The target is an alpha-glucosidase from Bacillota, possibly a single domain of it.

Target sequence: MLHTYRKLIQLRHEHDIVTYGSIEPLHMEHDKLFIYKRHYNEETWLIIANFSKESCEIPADINLEGEVMITNGTITGNQITGFGSIVIQQ

Starting binder sequence: MFNYKKEIKNIIDLIKELAKNGIRASVTEDKKTGQPIGASVEIEEEELSEEAEIILKNFLIIMFFLIPPSLQ

Co-folded model of the target and the binder:
């Protein structure tokens, strides 16, 4: 667990978007997924988190291309595992 | 966005799941906006089950990218 916290601090130090990025919530009607973007300059990060214990389908209009900065659980195809999360630099 | 109520409810439910796994967590809201501005985690056990670690990591990632560091 200390490793996860240190990684998060590292991402904050290395990327201004973590500190200064604006927040754009997406699919706020979804009852199980929390999906949002951070925007800073021309950079966009996508954050997806599954609040439920069951695997959940990611909405088809969400673009998953980019570099995975940190992940929890697994994304297989368009499914994210229970309590899973992923942060993607796009 | 005045619509953080659903997200706060889900975060509270996640805190309850953490409590079932021996992890005490809390979230602090800005009373003016309802926005999450702080979070805390206290682990009662030195070793966590895999399930507990997944839930805790999920909570940390959510809070870290939702709460701006400048609000400490």
């Amino acid at each position: 667990m200390l490793h996860t916290y240190r990684k998060l601090i590292q991402l904050r130090h290395e990327h201004d978007i973590v500190t200064y990025g604006s927040i754009e919530p997406l699919h706020m009607e979804h009852d199980k997924l929390f999906i949002y973007k951070r925007h800073y300059n021309e950079e966009t990060w996508l954050i997806i988190a599954n609040f439920s214990k069951e695997s959940c389908e990611i909405p088809a209009d969400i673009n998953l291309e980019g570099e995975v900065m940190i992940t929890n659980g697994t994304i297989t195809g368009n499914q994210i595992t229970g309590f899973g999360s992923i942060v993607i630099q796009q | 966005m005045f619509n953080y109520k659903k997200e706060i409810k889900n975060i509270i439910d996640l805190i309850k799941e953490l409590a079932k796994n021996g992890i005490r967590a809390s979230v602090t809201e800005d009373k003016k906006t309802g926005q999450p501005i702080g979070a805390s985690v206290e682990i009662e056990e030195e070793e966590l089950s895999e399930e507990a670690e997944i839930i805790l990591k999920n909570f940390l990632i959510i809070m870290f990218f939702l709460i701006p560091p400048s609000l400490q």

Every structure and binding effect described here is a computational prediction, not a measurement.

How would you categorise the binder variant Glu53Asp/Leu60Lys: affinity-enhancing, affinity-reducing or affinity-neutral?

Prediction: Affinity-neutral, so the starting design remains the incumbent, the best so far, on which each variant is built. Both positions lie in the binder's second helix and touch the target's Met1 before and after. Lysine's long hydrocarbon stem can plausibly stand in for leucine there.

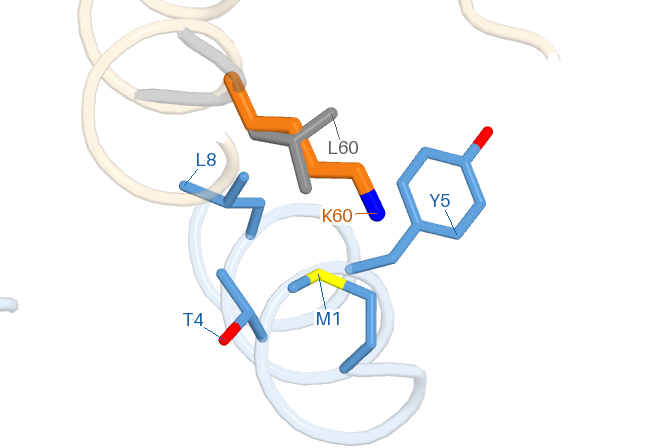
Leu60Lys beside target Met1, Thr4, Tyr5 and Leu8, with the old side chain in gray, the new one in orange and target residues in blue. Only one of the repeated predictions is pictured each time, with dashes for its possible hydrogen bonds; the description keeps to bonds found in a majority of the models.

What's the binding outcome of Tyr4Phe/Phe64Gly/Phe65Leu?

Prediction: No meaningful shift, and the incumbent stays. In the second helix, Gly64 gives up most of phenylalanine's contact with the target's Leu8, Ile9, Arg12 and Val18, while Leu65 still reaches the hydrophobic pocket of Val18, Trp45, Ile47 and Val87. Phe4, in the binder's opening loop, gains contact with target Phe34, which may offset the loss.

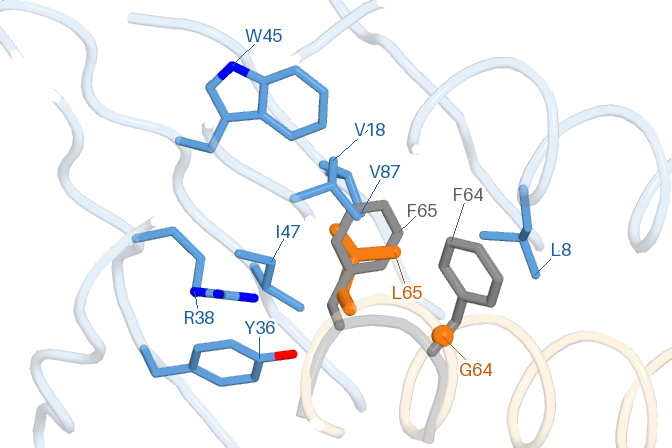
Phe65Leu and Phe64Gly with target Leu8, Val18, Trp45, Ile47 and Val87.

Does Ile61Thr/Phe64Glu weaken the interaction between binder and target?

Prediction: Yes, it weakens the interaction and is dropped. Ile61, in the second helix, rests against the target's Ile70 and Ser85, which the smaller threonine only grazes. Glu64 forms a salt bridge with target Arg12 but leaves Ile9 and Val18. Polar groups may suit this largely hydrophobic surface poorly, though neither substitution is tested alone.

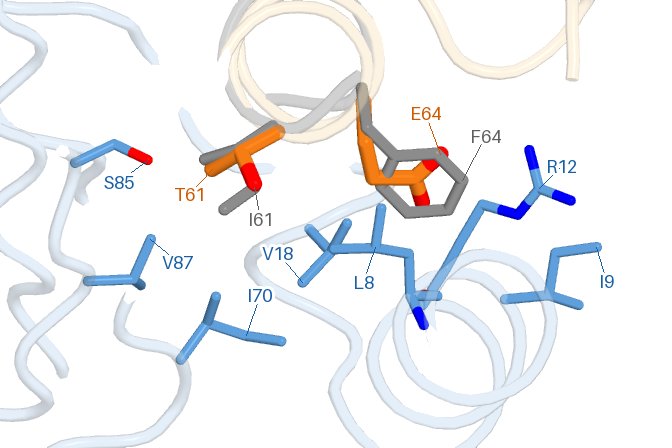
Phe64Glu and Ile61Thr with target Leu8, Arg12, Ile70 and Ser85.

What's the verdict on Leu66Phe?

Prediction: Favourable. Binding improves, and this variant becomes the incumbent. Leu66, in the second helix, touches only the target's Phe34. Phenylalanine keeps that contact, extends to Ile23 and hydrogen-bonds through its backbone to Tyr36. The larger ring probably covers this hydrophobic face of the target's strands more fully.

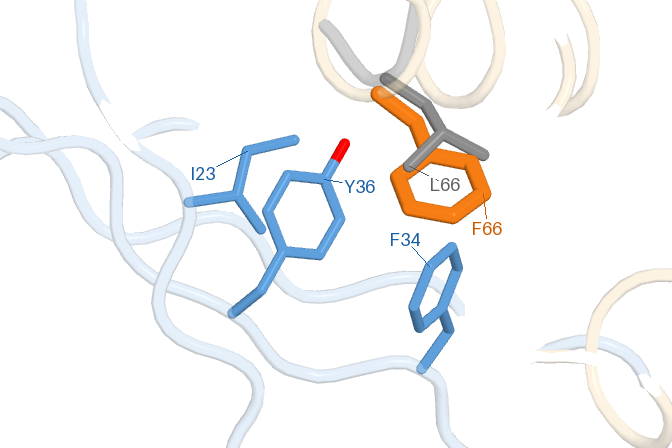
Leu66Phe with target Ile23, Phe34 and Tyr36.

Is Phe64Leu affinity-enhancing, affinity-reducing or affinity-neutral?

Prediction: Affinity-reducing, so Phe64 stays. Leucine holds on to the target's Leu8, Arg12 and Val18 but loses Ile9, and the binder's neighbouring Phe65 loses target Leu8. Thinner packing may contribute, but size cannot be the whole explanation, since glycine here is tolerated alongside Tyr4Phe/Phe65Leu.

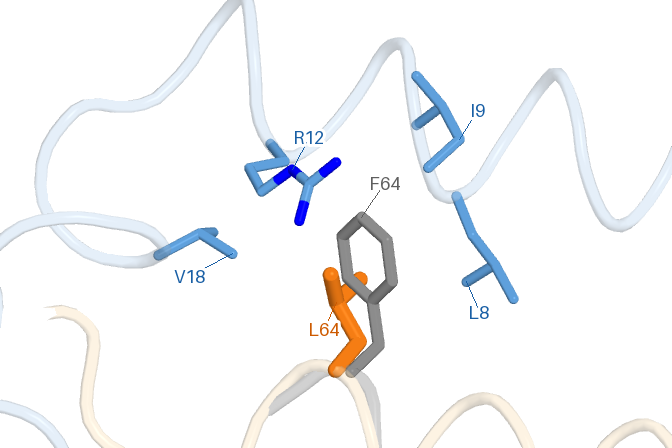
Phe64Leu with target Leu8, Ile9, Arg12 and Val18.

What binding outcome follows from Lys6Met/Asn10His/Glu17Gln?

Prediction: A reduction, and the incumbent holds. All three sit in the binder's first helix. Lys6 hydrogen-bonds to the target's backbone at Met28, Glu29 and His30, which methionine cannot do. His10 adds target Phe34 to its Phe51 contact, and Gln17 settles against Phe83, but the binder's Ile11 and Ile62 both lose Phe51. Either those losses or the missing lysine bonds could be responsible.

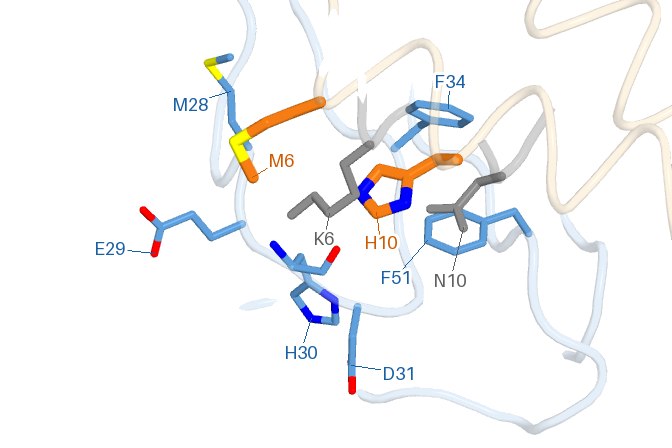
Asn10His and Lys6Met with target Met28, Glu29, His30, Phe34 and Phe51.

Does Asn58Met/Ile61Thr/Phe66Val weaken the interaction?

Prediction: Yes, binding is weaker, and the variant is set aside. Asn58, in the second helix, hydrogen-bonds to the target's Ser85 and the backbone of Asn50 and Phe83; methionine lies in the same area without those bonds. Thr61 again makes only glancing contact, and Val66 touches target Tyr36 instead of Ile23 and Phe34. Each could carry part of the cost.

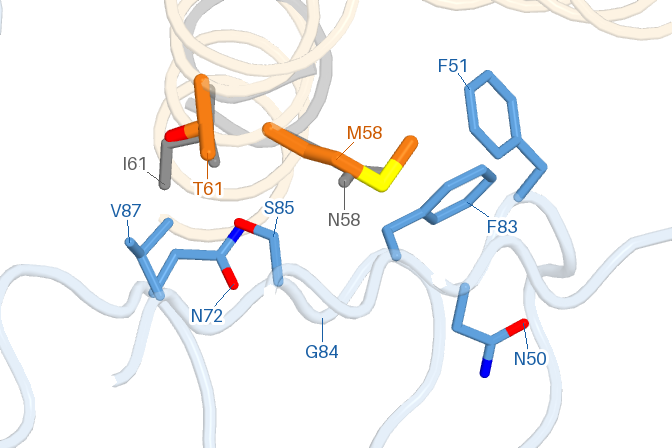
Asn58Met and Ile61Thr with target Asn50, Phe51, Phe83 and Ser85.

What's the verdict on Leu14Ala/Ile61Lys/Leu71Ala?

Prediction: Strongly unfavourable, with much weaker binding, so the incumbent stays. No reliable bound arrangement emerges, leaving only the old contacts to reason from. Alanine shortens a first-helix side chain that meets the target's Phe83, and lysine puts a charge where Ile61 meets target Ile70 and Ser85. Both are plausible liabilities, whereas Leu71 has no lasting contact to lose.

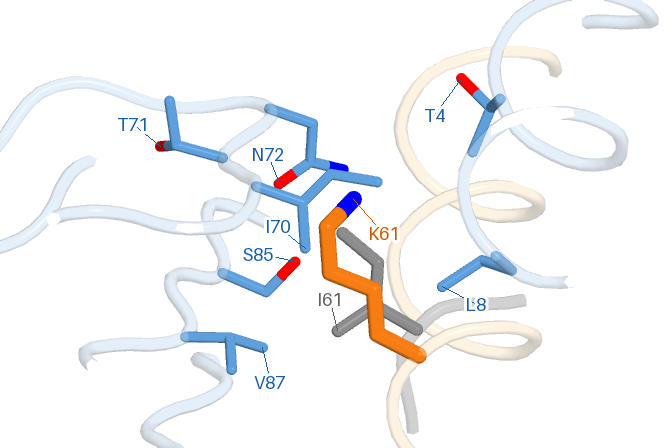
Ile61Lys with target Leu8, Ile70, Ser85 and Val87.

Which category fits Gly34Asp/Ile43Glu/Phe64Leu: affinity-enhancing, affinity-reducing or affinity-neutral?

Prediction: Strongly affinity-reducing, and it is discarded. Again the binder cannot be placed with confidence. Phe64Leu is already unfavourable alone, while the binder's Gly34, in a loop, and Ile43, in a strand, do not consistently touch the target. Replacing a flexible glycine and a hydrophobic strand residue with acids may disturb the binder's own fold.

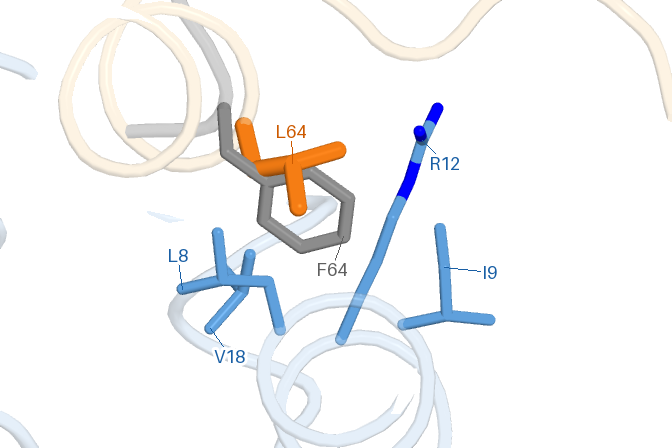
Phe64Leu among target Leu8, Ile9, Arg12 and Val18.

What's the binding outcome of Glu7Ile/Asn58Tyr/Phe64Leu?

Prediction: A large reduction, leaving the incumbent in place. Ile7, in the first helix, keeps glutamate's contact with target Phe34, and Leu64 again misses Ile9. Tyr58 touches more of the target than asparagine does and retains the hydrogen bond to Asn50, but loses those to Phe83 and Ser85. Its bulk may displace neighbours, since the binder's Ile11 leaves target Phe51 and Ile55 leaves Phe83, though its effect is not isolated.

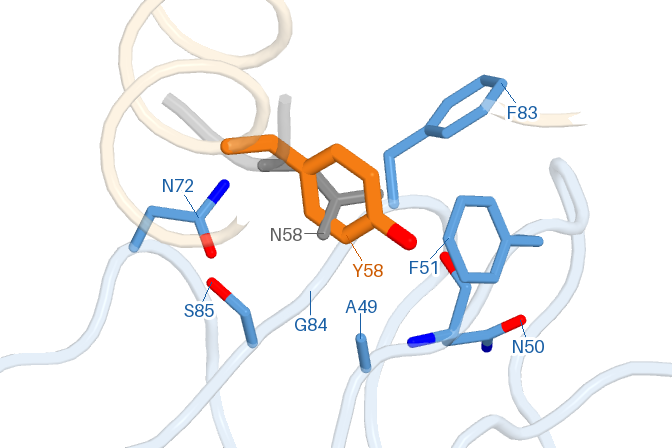
Asn58Tyr with target Asn50, Phe51, Asn72, Phe83 and Ser85.

Does Ile11Leu/Glu53Ile weaken the binder's hold on the target?

Prediction: Yes, it weakens the interaction and is not kept. Position 11, in the first helix, meets the target's Phe51 with either side chain, and position 53 has no persistent contact with either. The contacts do not explain the decline.

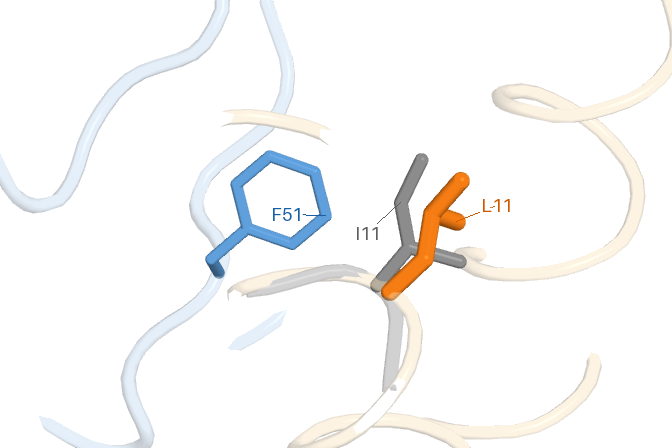
Ile11Leu with target Phe51.

What's the verdict on Phe2Lys/Asn3Glu/Glu7Phe?

Prediction: Unfavourable, with weaker binding, so the incumbent remains. Phe2, in the opening loop, lies against the target's Pro25 and Met28; lysine lets go of both, and the binder's Tyr4 also loses Met28. Glu3 now meets Met28 and Phe7 adds target Phe51 to Phe34, but these gains apparently fail to replace the loop's aromatic contacts.

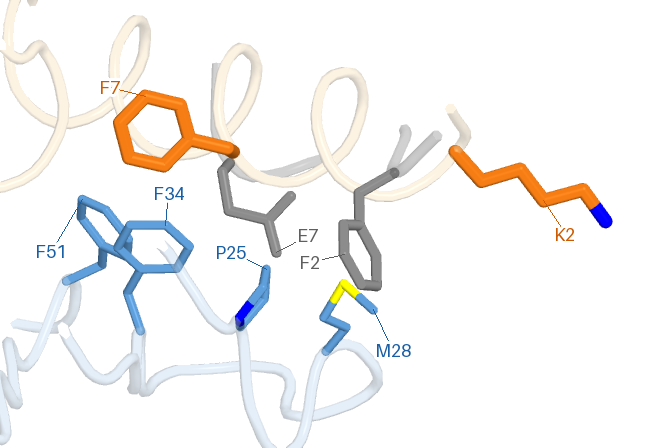
Glu7Phe and Phe2Lys with target Pro25, Met28, Phe34 and Phe51.

How would you categorise Glu7Gln/Val41Ala/Pro68Lys: affinity-enhancing, affinity-reducing or affinity-neutral?

Prediction: Affinity-enhancing, and all three are carried forward in a new incumbent. Gln7 stays against the target's Phe34 and hydrogen-bonds to the backbone of Met28, as an amide donor can and glutamate cannot. The binder's Lys6 gains a salt bridge with target Asp31. Lys68, unlike the proline it replaces late in the second helix, engages the target, bonding to the Gly21 backbone despite the like charge of nearby Arg38. Strand position 41 stays out of the interface. The new polar links probably help, but the credit cannot be divided.

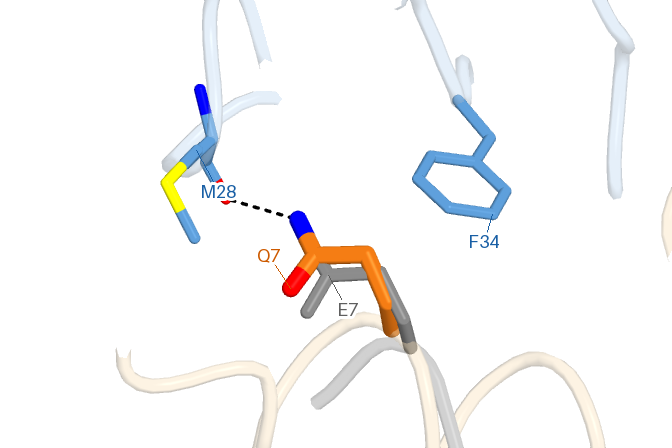
Glu7Gln with target Met28 and Phe34.

What binding outcome follows from Leu14Phe/Phe66Tyr?

Prediction: A reduction, so the incumbent stands. Phe14 adds the target's Phe51 to Phe83, and Tyr66 keeps phenylalanine's contacts with Ile23, Phe34 and Tyr36, its hydroxyl finding no new partner. Meanwhile, the binder's Lys6 and Gln7 lose hydrogen bonds to the backbone of target Glu29 and Met28, although Asn10 gains one to His30. The added bulk may shift the first helix.

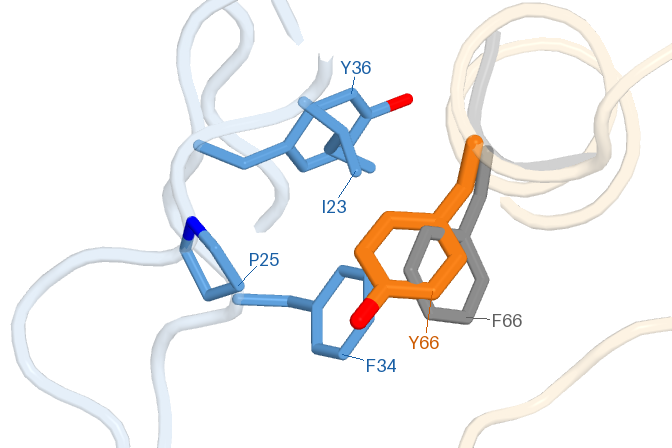
Phe66Tyr with target Ile23, Phe34 and Tyr36.

Does Phe2Leu/Tyr4Pro/Lys57Tyr weaken the interaction?

Prediction: Yes, greatly, and the variant is dropped. Leu2 keeps the target's Pro25 but trades Met28 for Tyr36, while Pro4 abandons tyrosine's contacts with Pro25 and Met28. In the second helix, Tyr57 leaves target Met1, gains Ile70 and bonds to the Thr71 backbone. The binder's Gln7 also loses its bond to Met28, suggesting that a loosened opening loop is part of the problem.

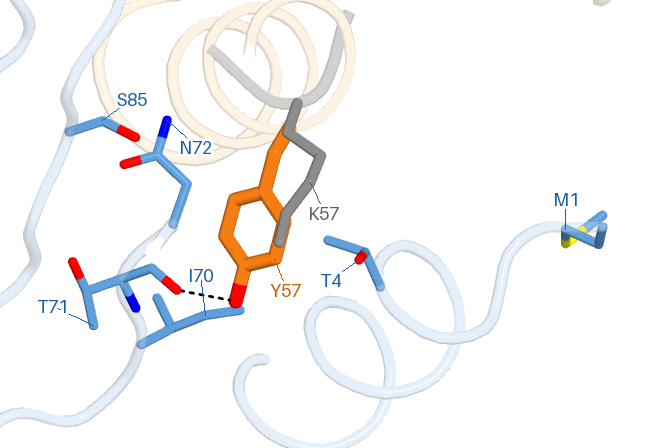
Lys57Tyr with target Met1, Thr4, Ile70, Thr71 and Asn72.

What's the verdict on Ile12Lys/Ile55Leu?

Prediction: Favourable. Binding improves, and this variant takes over as the incumbent. Position 12, in the first helix, stays clear of the target, and Leu55, in the second, meets target Phe83 just as isoleucine does. Elsewhere, the binder's Tyr4 gains target Phe34 and Phe64 gains Tyr5, while Asn58 loses its bond to Ser85 and Ile61 loses Ile70. The contacts give no clear reason; leucine and lysine both favour helices more than isoleucine does, which may help.

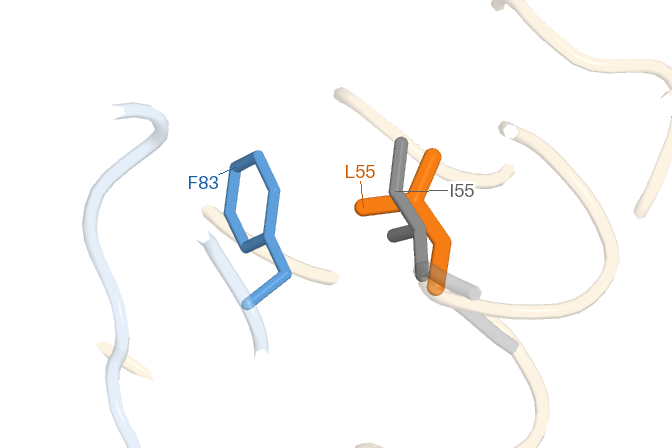
Ile55Leu with target Phe83.

On its own, is Ile11Leu affinity-enhancing, affinity-reducing or affinity-neutral?

Prediction: Affinity-reducing, so Ile11 stays. Leucine still meets the target's Phe51, but the binder's Tyr4 loses target Phe34. Both variants containing Leu11 fare worse, suggesting that isoleucine's branching fits better here, though the contacts do not show how.

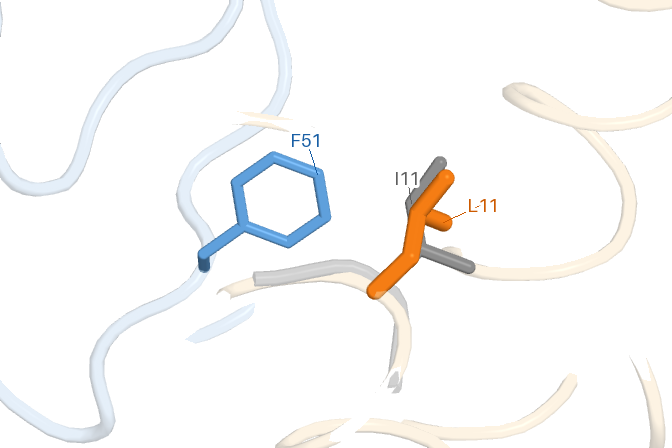
Ile11Leu beside target Phe51.

What's the binding outcome of Phe65Tyr?

Prediction: A large reduction, and the incumbent is retained. Phe65 sits among the target's Val18, Tyr36, Trp45, Ile47 and Val87. Tyrosine loses its packing against Tyr36 and Ile47 and reaches Leu8 and Leu11 instead. Burying a hydroxyl in this hydrophobic pocket is probably costly, which fits the earlier tolerance of nonpolar leucine.

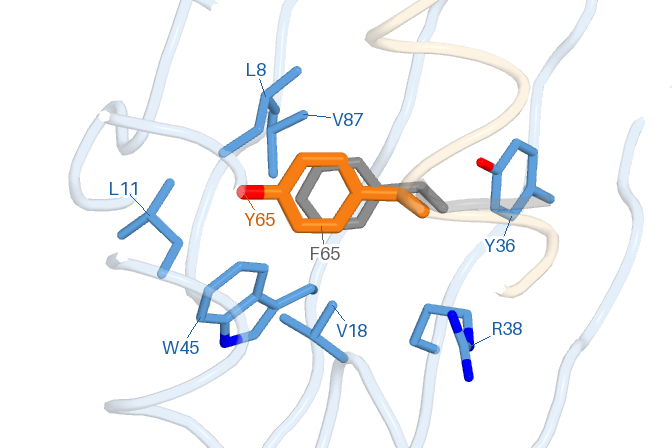
Phe65Tyr with target Leu8, Leu11, Val18, Tyr36, Trp45 and Val87.

The best design overall carries Glu7Gln/Ile12Lys/Val41Ala/Ile55Leu/Leu66Phe/Pro68Lys. It is predicted to bind far better than the start, with a confidently modelled interface.

Final binder sequence: MFNYKKQIKNIKDLIKELAKNGIRASVTEDKKTGQPIGASAEIEEEELSEEAEILLKNFLIIMFFFIKPSLQ

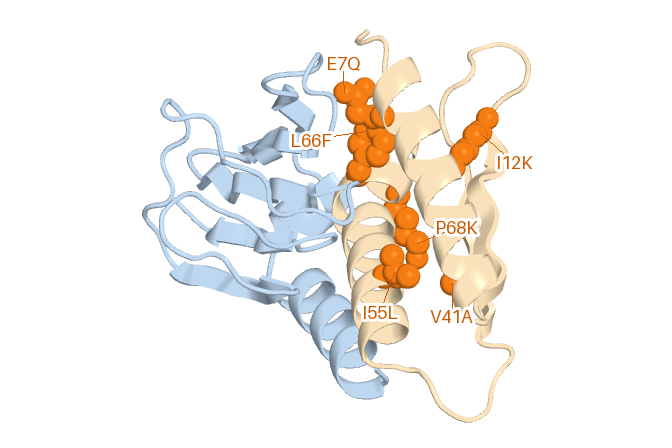
The whole final complex, with the target in pale blue, the binder in pale orange and side chains that differ from the start as orange spheres.

What does this target want from a binder?

The predictions favour a hydrophobic second helix: a nonpolar residue at 65 for the pocket around target Trp45, and phenylalanine at 66 against Phe34 and Tyr36. Phenylalanine at 64, facing the target helix bearing Leu8 and Ile9, beats leucine, although glycine passes in one combination. Isoleucine is preferred at 11, against target Phe51.

Evidence from combined substitutions also favours Ile61, leucines at 14 and 55 around target Phe83, and aromatics at 2 and 4 near target Pro25 and Met28. It supports hydrogen-bond donors that reach the target's backbone: Asn58 for Asn50 and Phe83, and Lys6 and Gln7 for the loop from Met28 to Asp31.

The clearest things to avoid are tyrosine at 65 and leucine at 11 or 64. Polar residues at 61, bulky replacements at 58, and acids at the binder's 34 and 43 appear only in variants predicted to bind worse. Extra contacts do not guarantee a better prediction, especially when existing hydrogen bonds are lost along the way.